Tuning a nanobody against a regulator of competence-specific genes

The target, a regulator of competence-specific genes from Pseudomonadota (possibly one domain of it): MPLRRPPVPSTTPRATGEPALAALPGLGPKSQAMLAAAGIPDLTTLRRLGSVAAYARVKRSDPRASLNLLWGLEAALTGLPWQTVAREHRTSLLLALDALEEFGAPKTPRR

The starting nanobody: EVQLVESGGGLVQPGGSLRLSCAASGFTFSDENMYWVRQAPGKGLEWVSEIKKGSGATKYADSVEGRFTISRDNAKNTLYLQMNSLRPEDTAVYYCAKLEYRNGGYVHPFLSRGQGTLVTVSS

Structure prediction before any mutation:
Amino acid sequence: MPLRRPPVPSTTPRATGEPALAALPGLGPKSQAMLAAAGIPDLTTLRRLGSVAAYARVKRSDPRASLNLLWGLEAALTGLPWQTVAREHRTSLLLALDALEEFGAPKTPRR
Amino acid sequence: EVQLVESGGGLVQPGGSLRLSCAASGFTFSDENMYWVRQAPGKGLEWVSEIKKGSGATKYADSVEGRFTISRDNAKNTLYLQMNSLRPEDTAVYYCAKLEYRNGGYVHPFLSRGQGTLVTVSS
């Protein structure tokens, strides 16, 4: 029987030190599940999208997603407490969400 | 560099009117959605109104709808807010604003805004 004790190949999914989404401040297991269902399985993907685009994607797949998720996503990305986000960054996040819908909104007359 | 300079604030009595102006430079004004936001003492920023690029479509916060009118003059790079039927709760520093994003897309949006203009509504 060949030994099954290989050095970990570079293709083996080693822990990269990247925390699970549910372990991030502002997020939990429910948020992680909603994000995964929207095609956002990890922090690398969340960072690439940003809080606003990630929230918009989740909202499309689960219309019950609330703004608490948006505050949590920004909190997770910035390291700020979610209460600080909801109080001090609400306006910029909501305006960015509205602007994103304008660019990609299906009811915008795109031909 | 983006520059936004608000003017037209002052002291008015309840029921009065003011017209705010915002001189914009350092970006292509006509390509941007523009916003008025305000900050009452001890409070966070509150969105007041939006006027879209292109169509010029407008939106208002419920608290000001029917009393405030946002407009823009793209030839003069100027944004306006006509404020009628002013109330004491409209007292705030008013800012003209546009969205900015960090390099690399939409990760951390923020509002670029001027120094603001103080509106005080008091008897």

The site is largely helical and pairs a nonpolar patch (target Leu93, Leu95 and Ala96) with an acidic one (target Asp98 and Glu102). The binder covers the first with CDR3, helped by Tyr35 and Trp47, while Lys52 and Lys59 in CDR2 form salt bridges to target Asp98. All structures and binding outcomes here are computed, and none is measured.

Numbering runs sequentially along each chain, with no antibody scheme. Replacements are always in the binder. Each variant is built on the working design, the best so far, and compared with it. Its replacements carry forward only where stated.

1. What does Val107Lys/His108Trp do in CDR3? Predicted affinity stays about the same. Binder Val107 rests on target Gly50, whereas lysine finds no lasting partner. Tryptophan keeps the histidine's packing on target Thr78 but loses its hydrogen bond to target Glu74. The pose shifts, and the contacts do not explain why these losses cost so little.

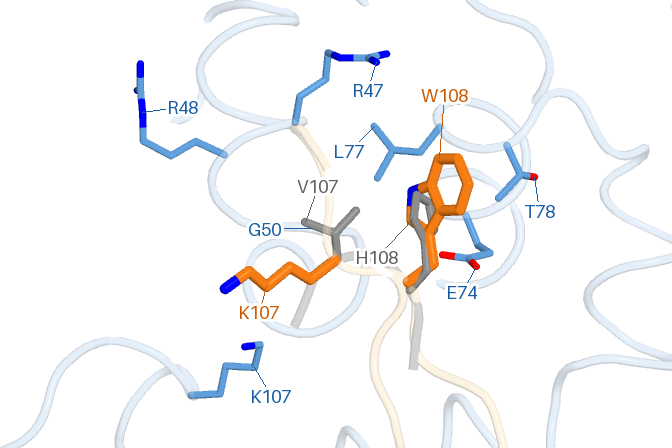
Val107Lys/His108Trp near target Gly50, Glu74 and Thr78, with old side chains gray, new ones orange and target residues blue. Here and below, any dashes link polar atoms that lie close in one sampled model; a bond that most other predictions lack is treated as absent in the text.

2. How does Lys52Arg/Leu99Phe/Pro109His/Leu111Trp fare? It is predicted to bind far worse. In the working design, Lys52 pairs with target Asp98, while binder Leu99, Pro109 and Leu111 cover the nonpolar patch. The variant has no reliable pose. Three bulkier side chains may crowd the helix, though none can be blamed individually.

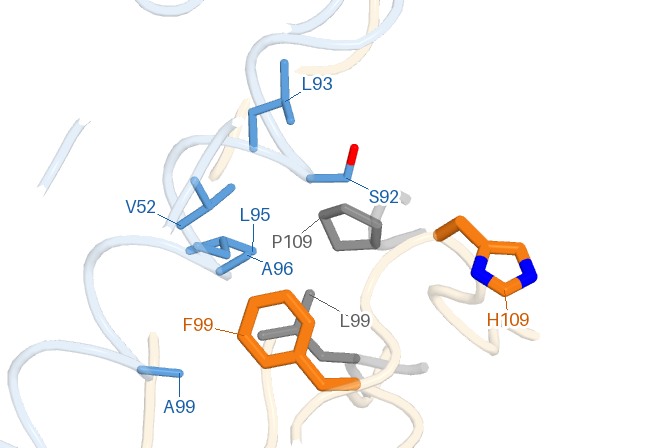
Pro109His and Leu99Phe laid onto the earlier pose, near target Leu93, Leu95 and Ala96.

3. What about Phe29Ile/Leu99Phe/Val107Phe/His108Pro? Predicted affinity falls sharply, and the binder cannot be placed with confidence. Its Phe29 has no steady contact to lose, but the other three positions all touch the target. Proline cannot make the histidine's hydrogen bond to target Glu74, and phenylalanine again displaces the leucine lying on target Leu95 and Ala96.

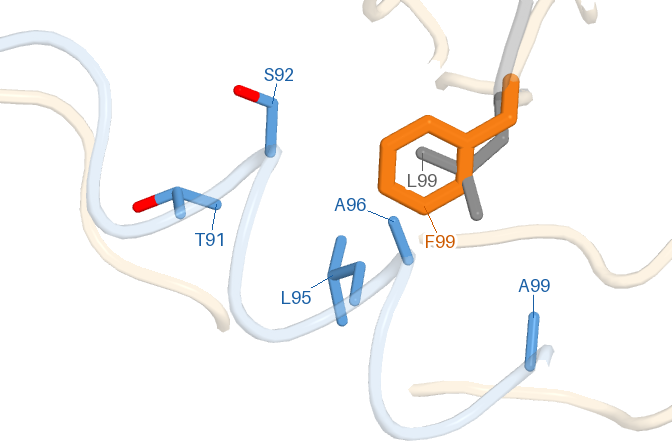
Leu99Phe laid onto the earlier pose, beside target Ser92, Leu95 and Ala96.

4. What comes of Tyr101Met/Val107Thr/His108Trp? The variant is expected to be a weaker binder. The original residues lie against target Ala96, Gly50 and Thr78 respectively, and the new pose is uncertain. Since His108Trp is tolerated in variant 1, suspicion leans toward the lost ring at 101 or the threonine at 107.

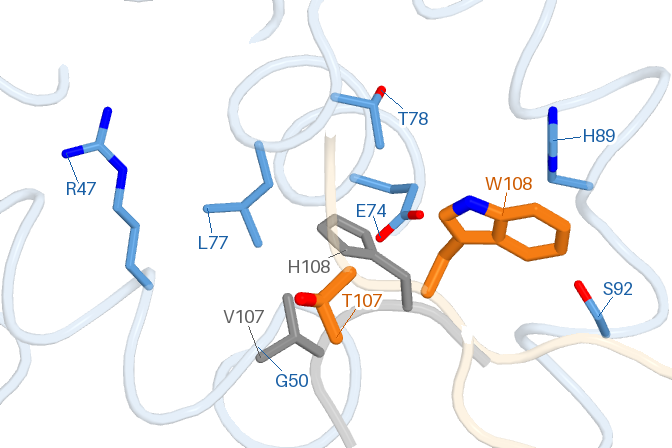
Val107Thr and His108Trp laid onto the earlier pose, near target Gly50, Glu74 and Thr78.

5. What is the effect of Lys59His/Leu99Phe? The predicted effect is strongly negative, with no dependable pose. Histidine is shorter than lysine and mostly neutral, so it is a poor substitute in the salt bridge to target Asp98. Leu99Phe now features in three steep declines, suggesting that a rigid ring fits the helix less well than leucine.

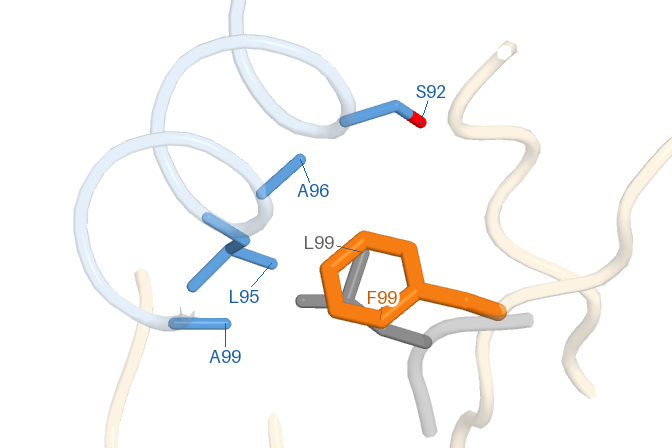
Leu99Phe beside target Ser92, Leu95, Ala96 and Ala99.

6. How does Lys53Asp/Val107Glu compare? It underperforms in silico. Binder Lys53 lies on target Phe103 and binder Val107 on target Gly50, but where their replacements sit is unclear. Adding two carboxylates and removing a positive charge plausibly works against an already acidic site.

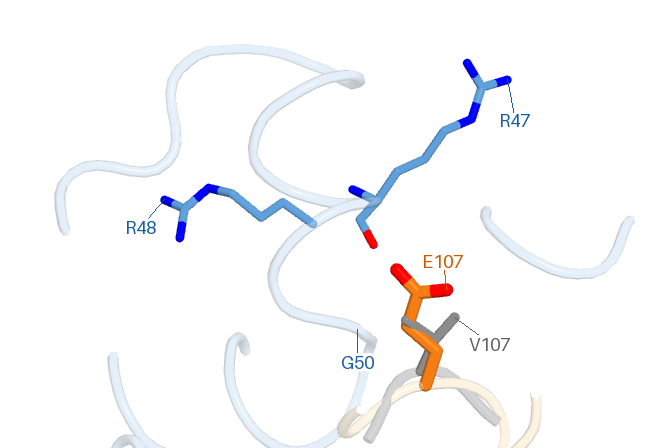
Val107Glu near target Arg47, Arg48 and Gly50.

7. What happens with Tyr35Asp/Lys53Arg? Predicted affinity rises, and this becomes the working design. In CDR1, aspartate touches target Leu95 as tyrosine did, while in CDR2 arginine only grazes target Phe103. Elsewhere, binder Lys52 gains packing on target Glu102, binder Leu99 reaches target Ser92, and binder Tyr106 hydrogen-bonds to the backbone of target Leu77, although Val107 eases off target Gly50. Aspartate is no natural partner for leucine, so its smaller size may be what helps, letting its neighbors settle. Neither replacement is tested alone.

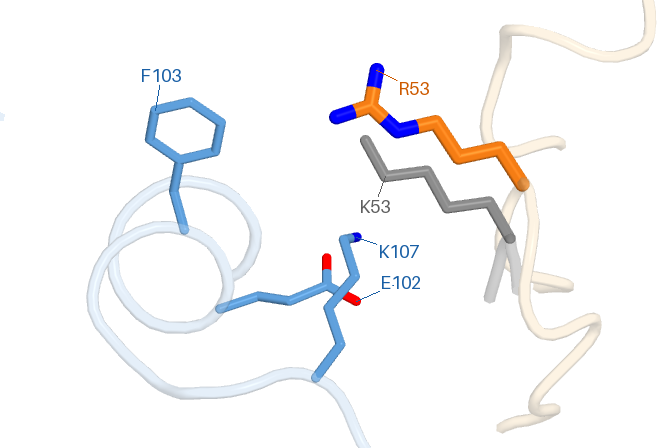
Lys53Arg beside target Glu102 and Phe103.

8. Where does Ala57Ser/Asn103Phe/Val107Leu/Phe110Tyr lead? It is predicted to bind better, and all four replacements carry forward. CDR3 now meets a target loop: the new phenylalanine rests on target Pro109, and binder Leu107 and Tyr101 rest on target Pro106. Proline rings offer good surfaces for aromatic and aliphatic side chains, which may outweigh the loss of the hydrogen bond from binder Tyr106. Binder position 57 still has no steady contact, and 110 still only brushes target Ser92.

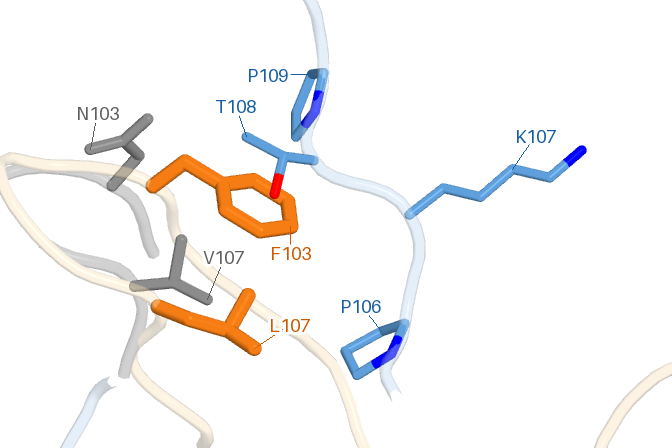
Val107Leu and Asn103Phe near target Pro106 and Pro109.

9. What follows from Lys59Asp/Tyr101Arg/Tyr110Gly? The variant is expected to be a much weaker binder. Aspartate removes the salt bridge to target Asp98 and shares that residue's charge. Arginine loses the tyrosine's packing on target Ala96 and Pro106, while position 110 stays marginal. The binder also shifts, giving up packing on target Ser92, Glu102 and Pro109.

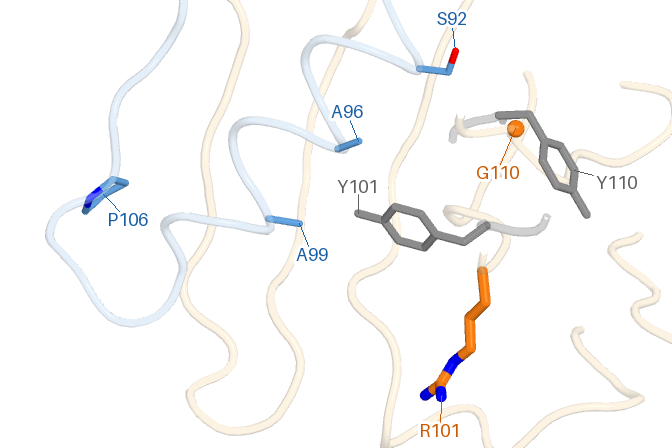
Tyr101Arg and Tyr110Gly with target Ser92, Ala96 and Pro106.

10. How does Lys59Met/Phe103His/His108Arg turn out? Predicted affinity falls. Arginine turns the hydrogen bond with target Glu74 into a salt bridge and leans on target Thr78. However, uncharged methionine cannot pair with target Asp98, histidine at 103 leaves target Pro109, and packing on target Pro106 disappears. One new ion pair apparently does not repay those losses.

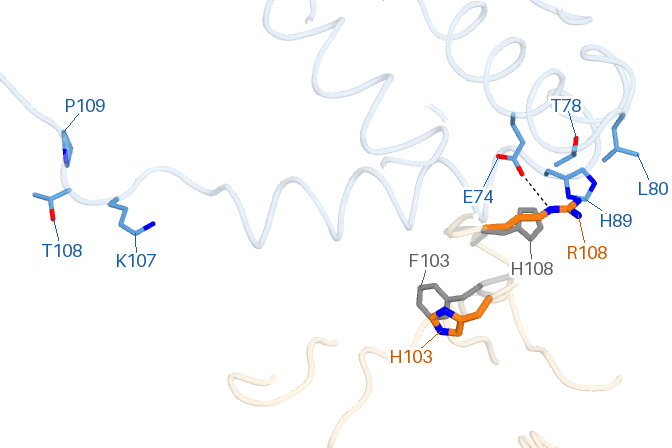
His108Arg and Phe103His with target Glu74, Thr78 and Pro109.

11. What does Leu99Arg/Tyr101Arg/Phe103Tyr/Leu111Val bring? The predicted effect is strongly negative, and no trustworthy pose emerges. Both arginines replace residues that cover target Ala96, and burying charge on a nonpolar surface is generally costly. Valine also shortens the side chain that reaches target Thr91 and Ser92.

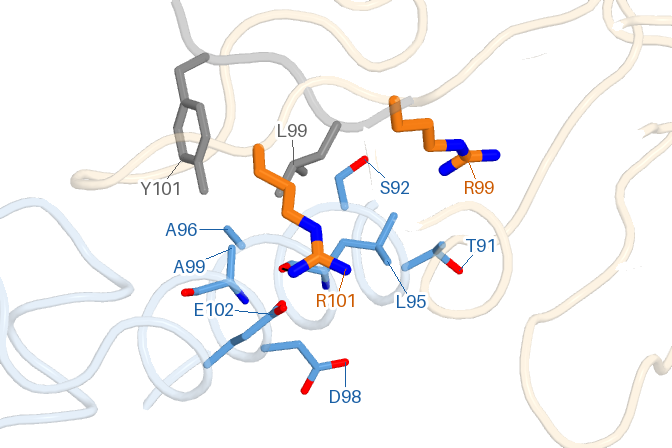
Leu99Arg and Tyr101Arg near target Ser92, Leu95 and Ala96.

12. And Arg53Ser/Leu99Ile/Tyr106Val? It underperforms badly in silico. Each replacement sheds a contact: serine loses target Phe103, isoleucine loses target Ala96, and valine loses target Thr78. Binder His108 picks up that threonine, but the pose moves and CDR3 lets go of both prolines in the target loop. Reach and branching seem to matter here, though the three effects cannot be separated.

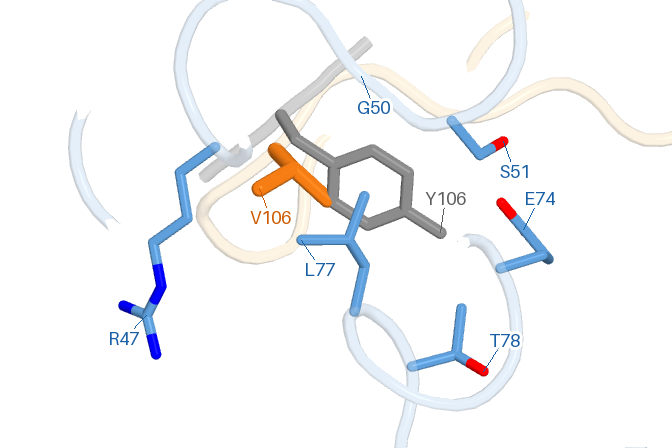
Tyr106Val beside target Arg47, Leu77 and Thr78.

13. What results from Asp31Glu/Gly104Ile/Pro109Val? It outperforms the working design in silico and takes its place. Binder positions 31 and 104 make no steady contact before or after. Valine keeps the proline's packing on target Ala96 but not on target Leu93. Nearby, binder Leu107 leaves target Pro106, settles on target Leu49 and forms a backbone-to-backbone hydrogen bond with target Arg47. Meanwhile binder Tyr101 comes off target Ala96, and binder Phe103 loosens from target Pro109. Removing proline's constraint may let CDR3 rearrange, though replacing the flexible glycine could also reshape it.

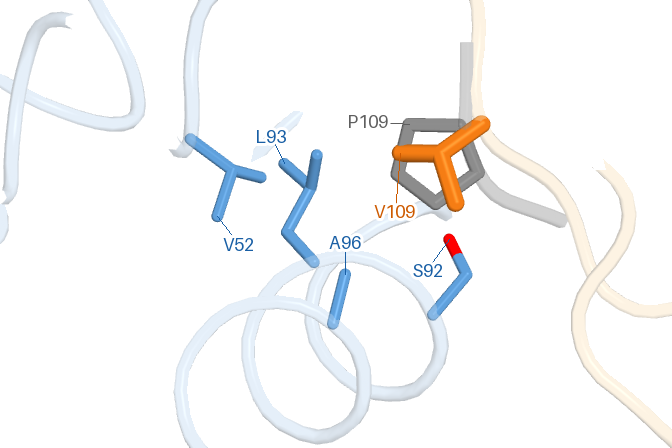
Pro109Val near target Val52, Leu93 and Ala96.

14. How does Glu31Asp/Asp35Tyr/Val109Pro perform? It is predicted to bind far worse. These replacements restore starting residues: position 31 remains without a partner, tyrosine touches target Leu95, and proline regains target Leu93. Hydrogen bonds to target Thr91 and Glu74 return, while binder Arg53 loses its packing on target Phe103. The contacts do not explain so large a drop, but it supports keeping Glu31, Asp35 and Val109 as a group.

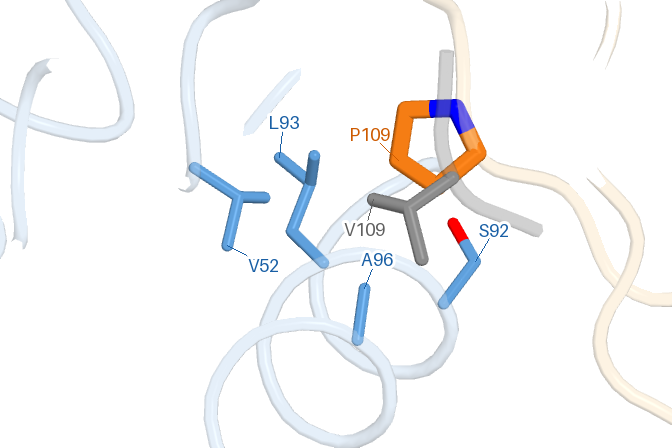
Val109Pro near target Ser92, Leu93 and Ala96.

15. What is the outcome of Phe103Trp/Gly105Pro/Leu107Arg/Leu111Val? Predicted affinity falls steeply, and the pose is unresolved. Binder positions 103 and 105 only skim the target beforehand, whereas Leu107 lies on target Leu49 and Pro109, and Leu111 on target Thr91, Ser92 and Leu95. Putting a charge at one leucine position and shortening the other could spoil this packing, and proline may distort the loop.

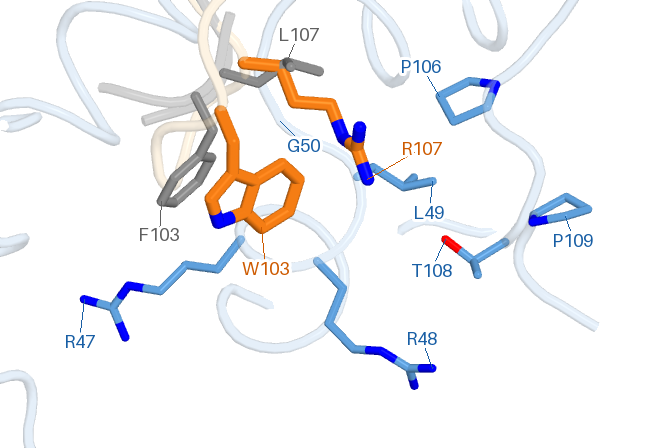
Leu107Arg and Phe103Trp near target Arg47, Leu49 and Pro109.

16. What does Asp35Phe/Tyr101Trp/Arg102Tyr/Phe103Trp yield? The result is expected to be a far weaker binder. Three of the rings find partners: binder Phe35 on target Leu95, Trp101 on target Ala96 in place of Pro106, and Trp103 on target Arg47 and Arg48. Tyr102 finds none. Although binder Leu45 gains contact with target Thr91, Lys52 loses its salt bridge to target Asp98, and binder Leu99 and Leu111 lose some packing. The added bulk may unseat the center of the interface.

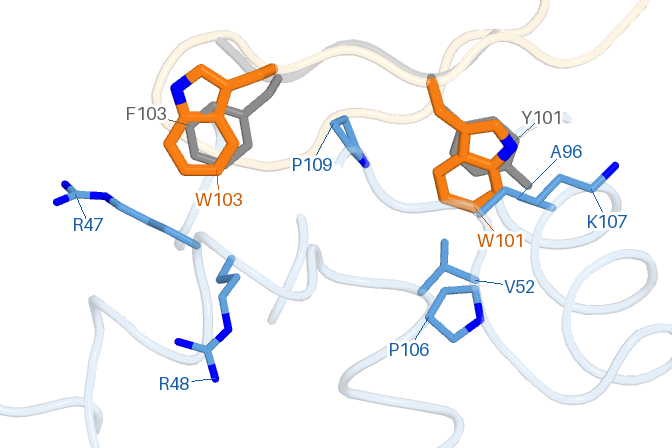
Tyr101Trp and Phe103Trp with target Arg47, Arg48 and Ala96.

17. What about Glu31Asp/Asp35Tyr/Tyr101Arg/Arg102Pro? The predicted effect is heavily negative, with a pose too uncertain to read. Tyrosine returns to the position facing target Leu95, as in variant 14. The binder also gives up the ring that rests on target Pro106, and proline at the peripheral position 102 could restrict CDR3.

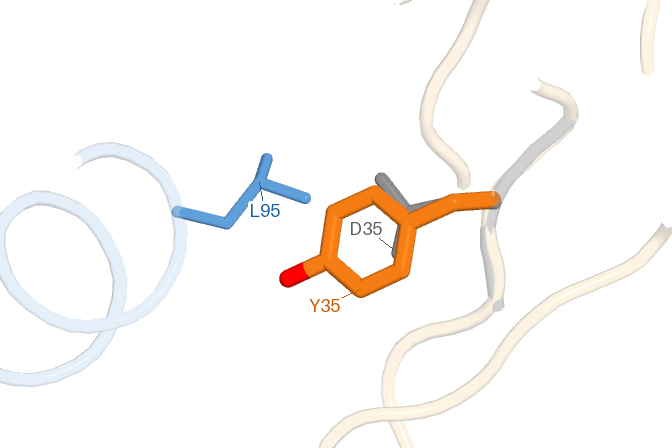
Asp35Tyr laid onto the earlier pose, beside target Leu95.

18. How does Leu99Gln/Tyr106Lys do? It is predicted to bind much worse. The leucine covers target Ser92, Leu95 and Ala96, and the tyrosine spans target Arg47, Leu77 and Thr78. The variant cannot be positioned reliably, but polar side chains probably suit these packing roles poorly, and lysine may be repelled by target Arg47.

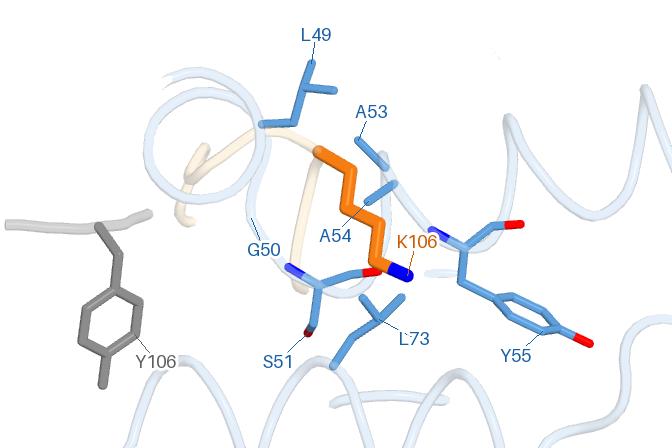
Tyr106Lys laid onto the earlier pose, with target Leu49, Gly50 and Leu73.

19. What happens with Lys59Thr/Tyr101Phe/Arg102Trp? It underperforms by a wide margin in silico. Threonine loses the salt bridge to target Asp98, phenylalanine sits on target Ala96 instead of Pro106, and tryptophan finds no steady partner. Binder Leu45 gains a backbone hydrogen bond to target Thr91. The missing charge is a likely contributor, since every variant that replaces Lys59 loses predicted affinity.

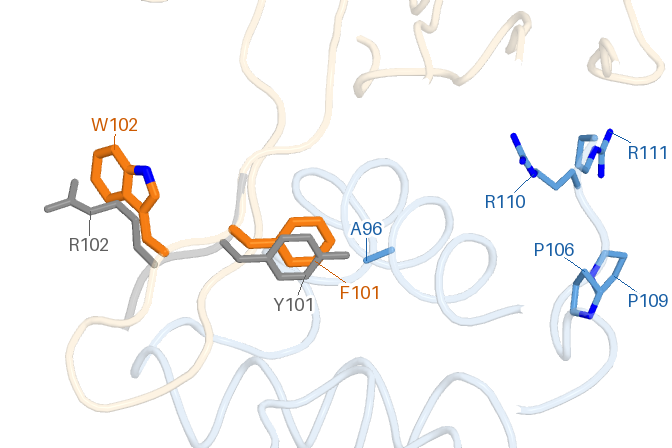
Tyr101Phe and Arg102Trp near target Ala96, Pro106 and Pro109.

The best design overall is variant 13, which includes the replacements from variants 7 and 8 and is predicted to bind far better than the start. In full, it carries Asp31Glu/Tyr35Asp/Lys53Arg/Ala57Ser/Asn103Phe/Gly104Ile/Val107Leu/Pro109Val/Phe110Tyr, and its interface is modelled with confidence.

Its sequence: EVQLVESGGGLVQPGGSLRLSCAASGFTFSEENMDWVRQAPGKGLEWVSEIKRGSGSTKYADSVEGRFTISRDNAKNTLYLQMNSLRPEDTAVYYCAKLEYRFIGYLHVYLSRGQGTLVTVSS

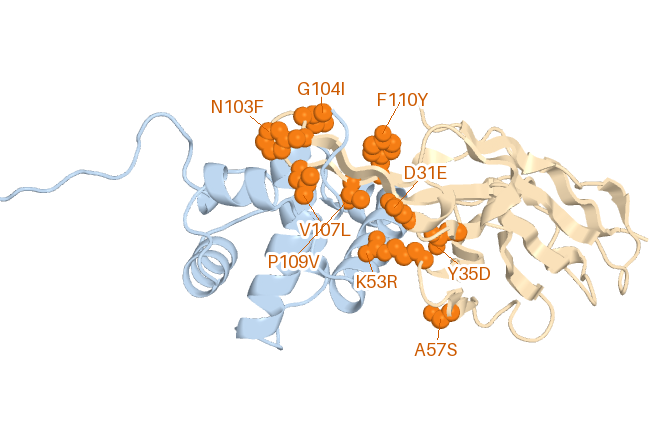
The final complex, with the target pale blue, the binder pale orange and side chains that differ from the start as orange spheres.

What, then, does this target want from a binder? On the helix around target Leu95 and Ala96, the predictions favor moderately sized aliphatic side chains: binder Leu99, Val109 and Leu111, flanked by framework Trp47 and the small Asp35. Opposite target Asp98 and Glu102 they favor positive charge, supplied by binder Lys52 and Lys59, with the long Arg53 lying on target Phe103. Around this center, they favor binder Tyr101 on target Pro106, binder Tyr106 across target Arg47, Leu77 and Thr78, and binder Leu107 on target Leu49 and Pro109, its backbone bonded to target Arg47.

The predictions disfavor variants that remove the binder's charge at 59, put an aromatic, polar or differently branched residue at 99, return a ring to 35, or replace Tyr101 or Tyr106. New contacts at the rim do not appear to make up for lost salt bridges or central packing. Because every variant combines replacements, these preferences are inferences from recurring patterns.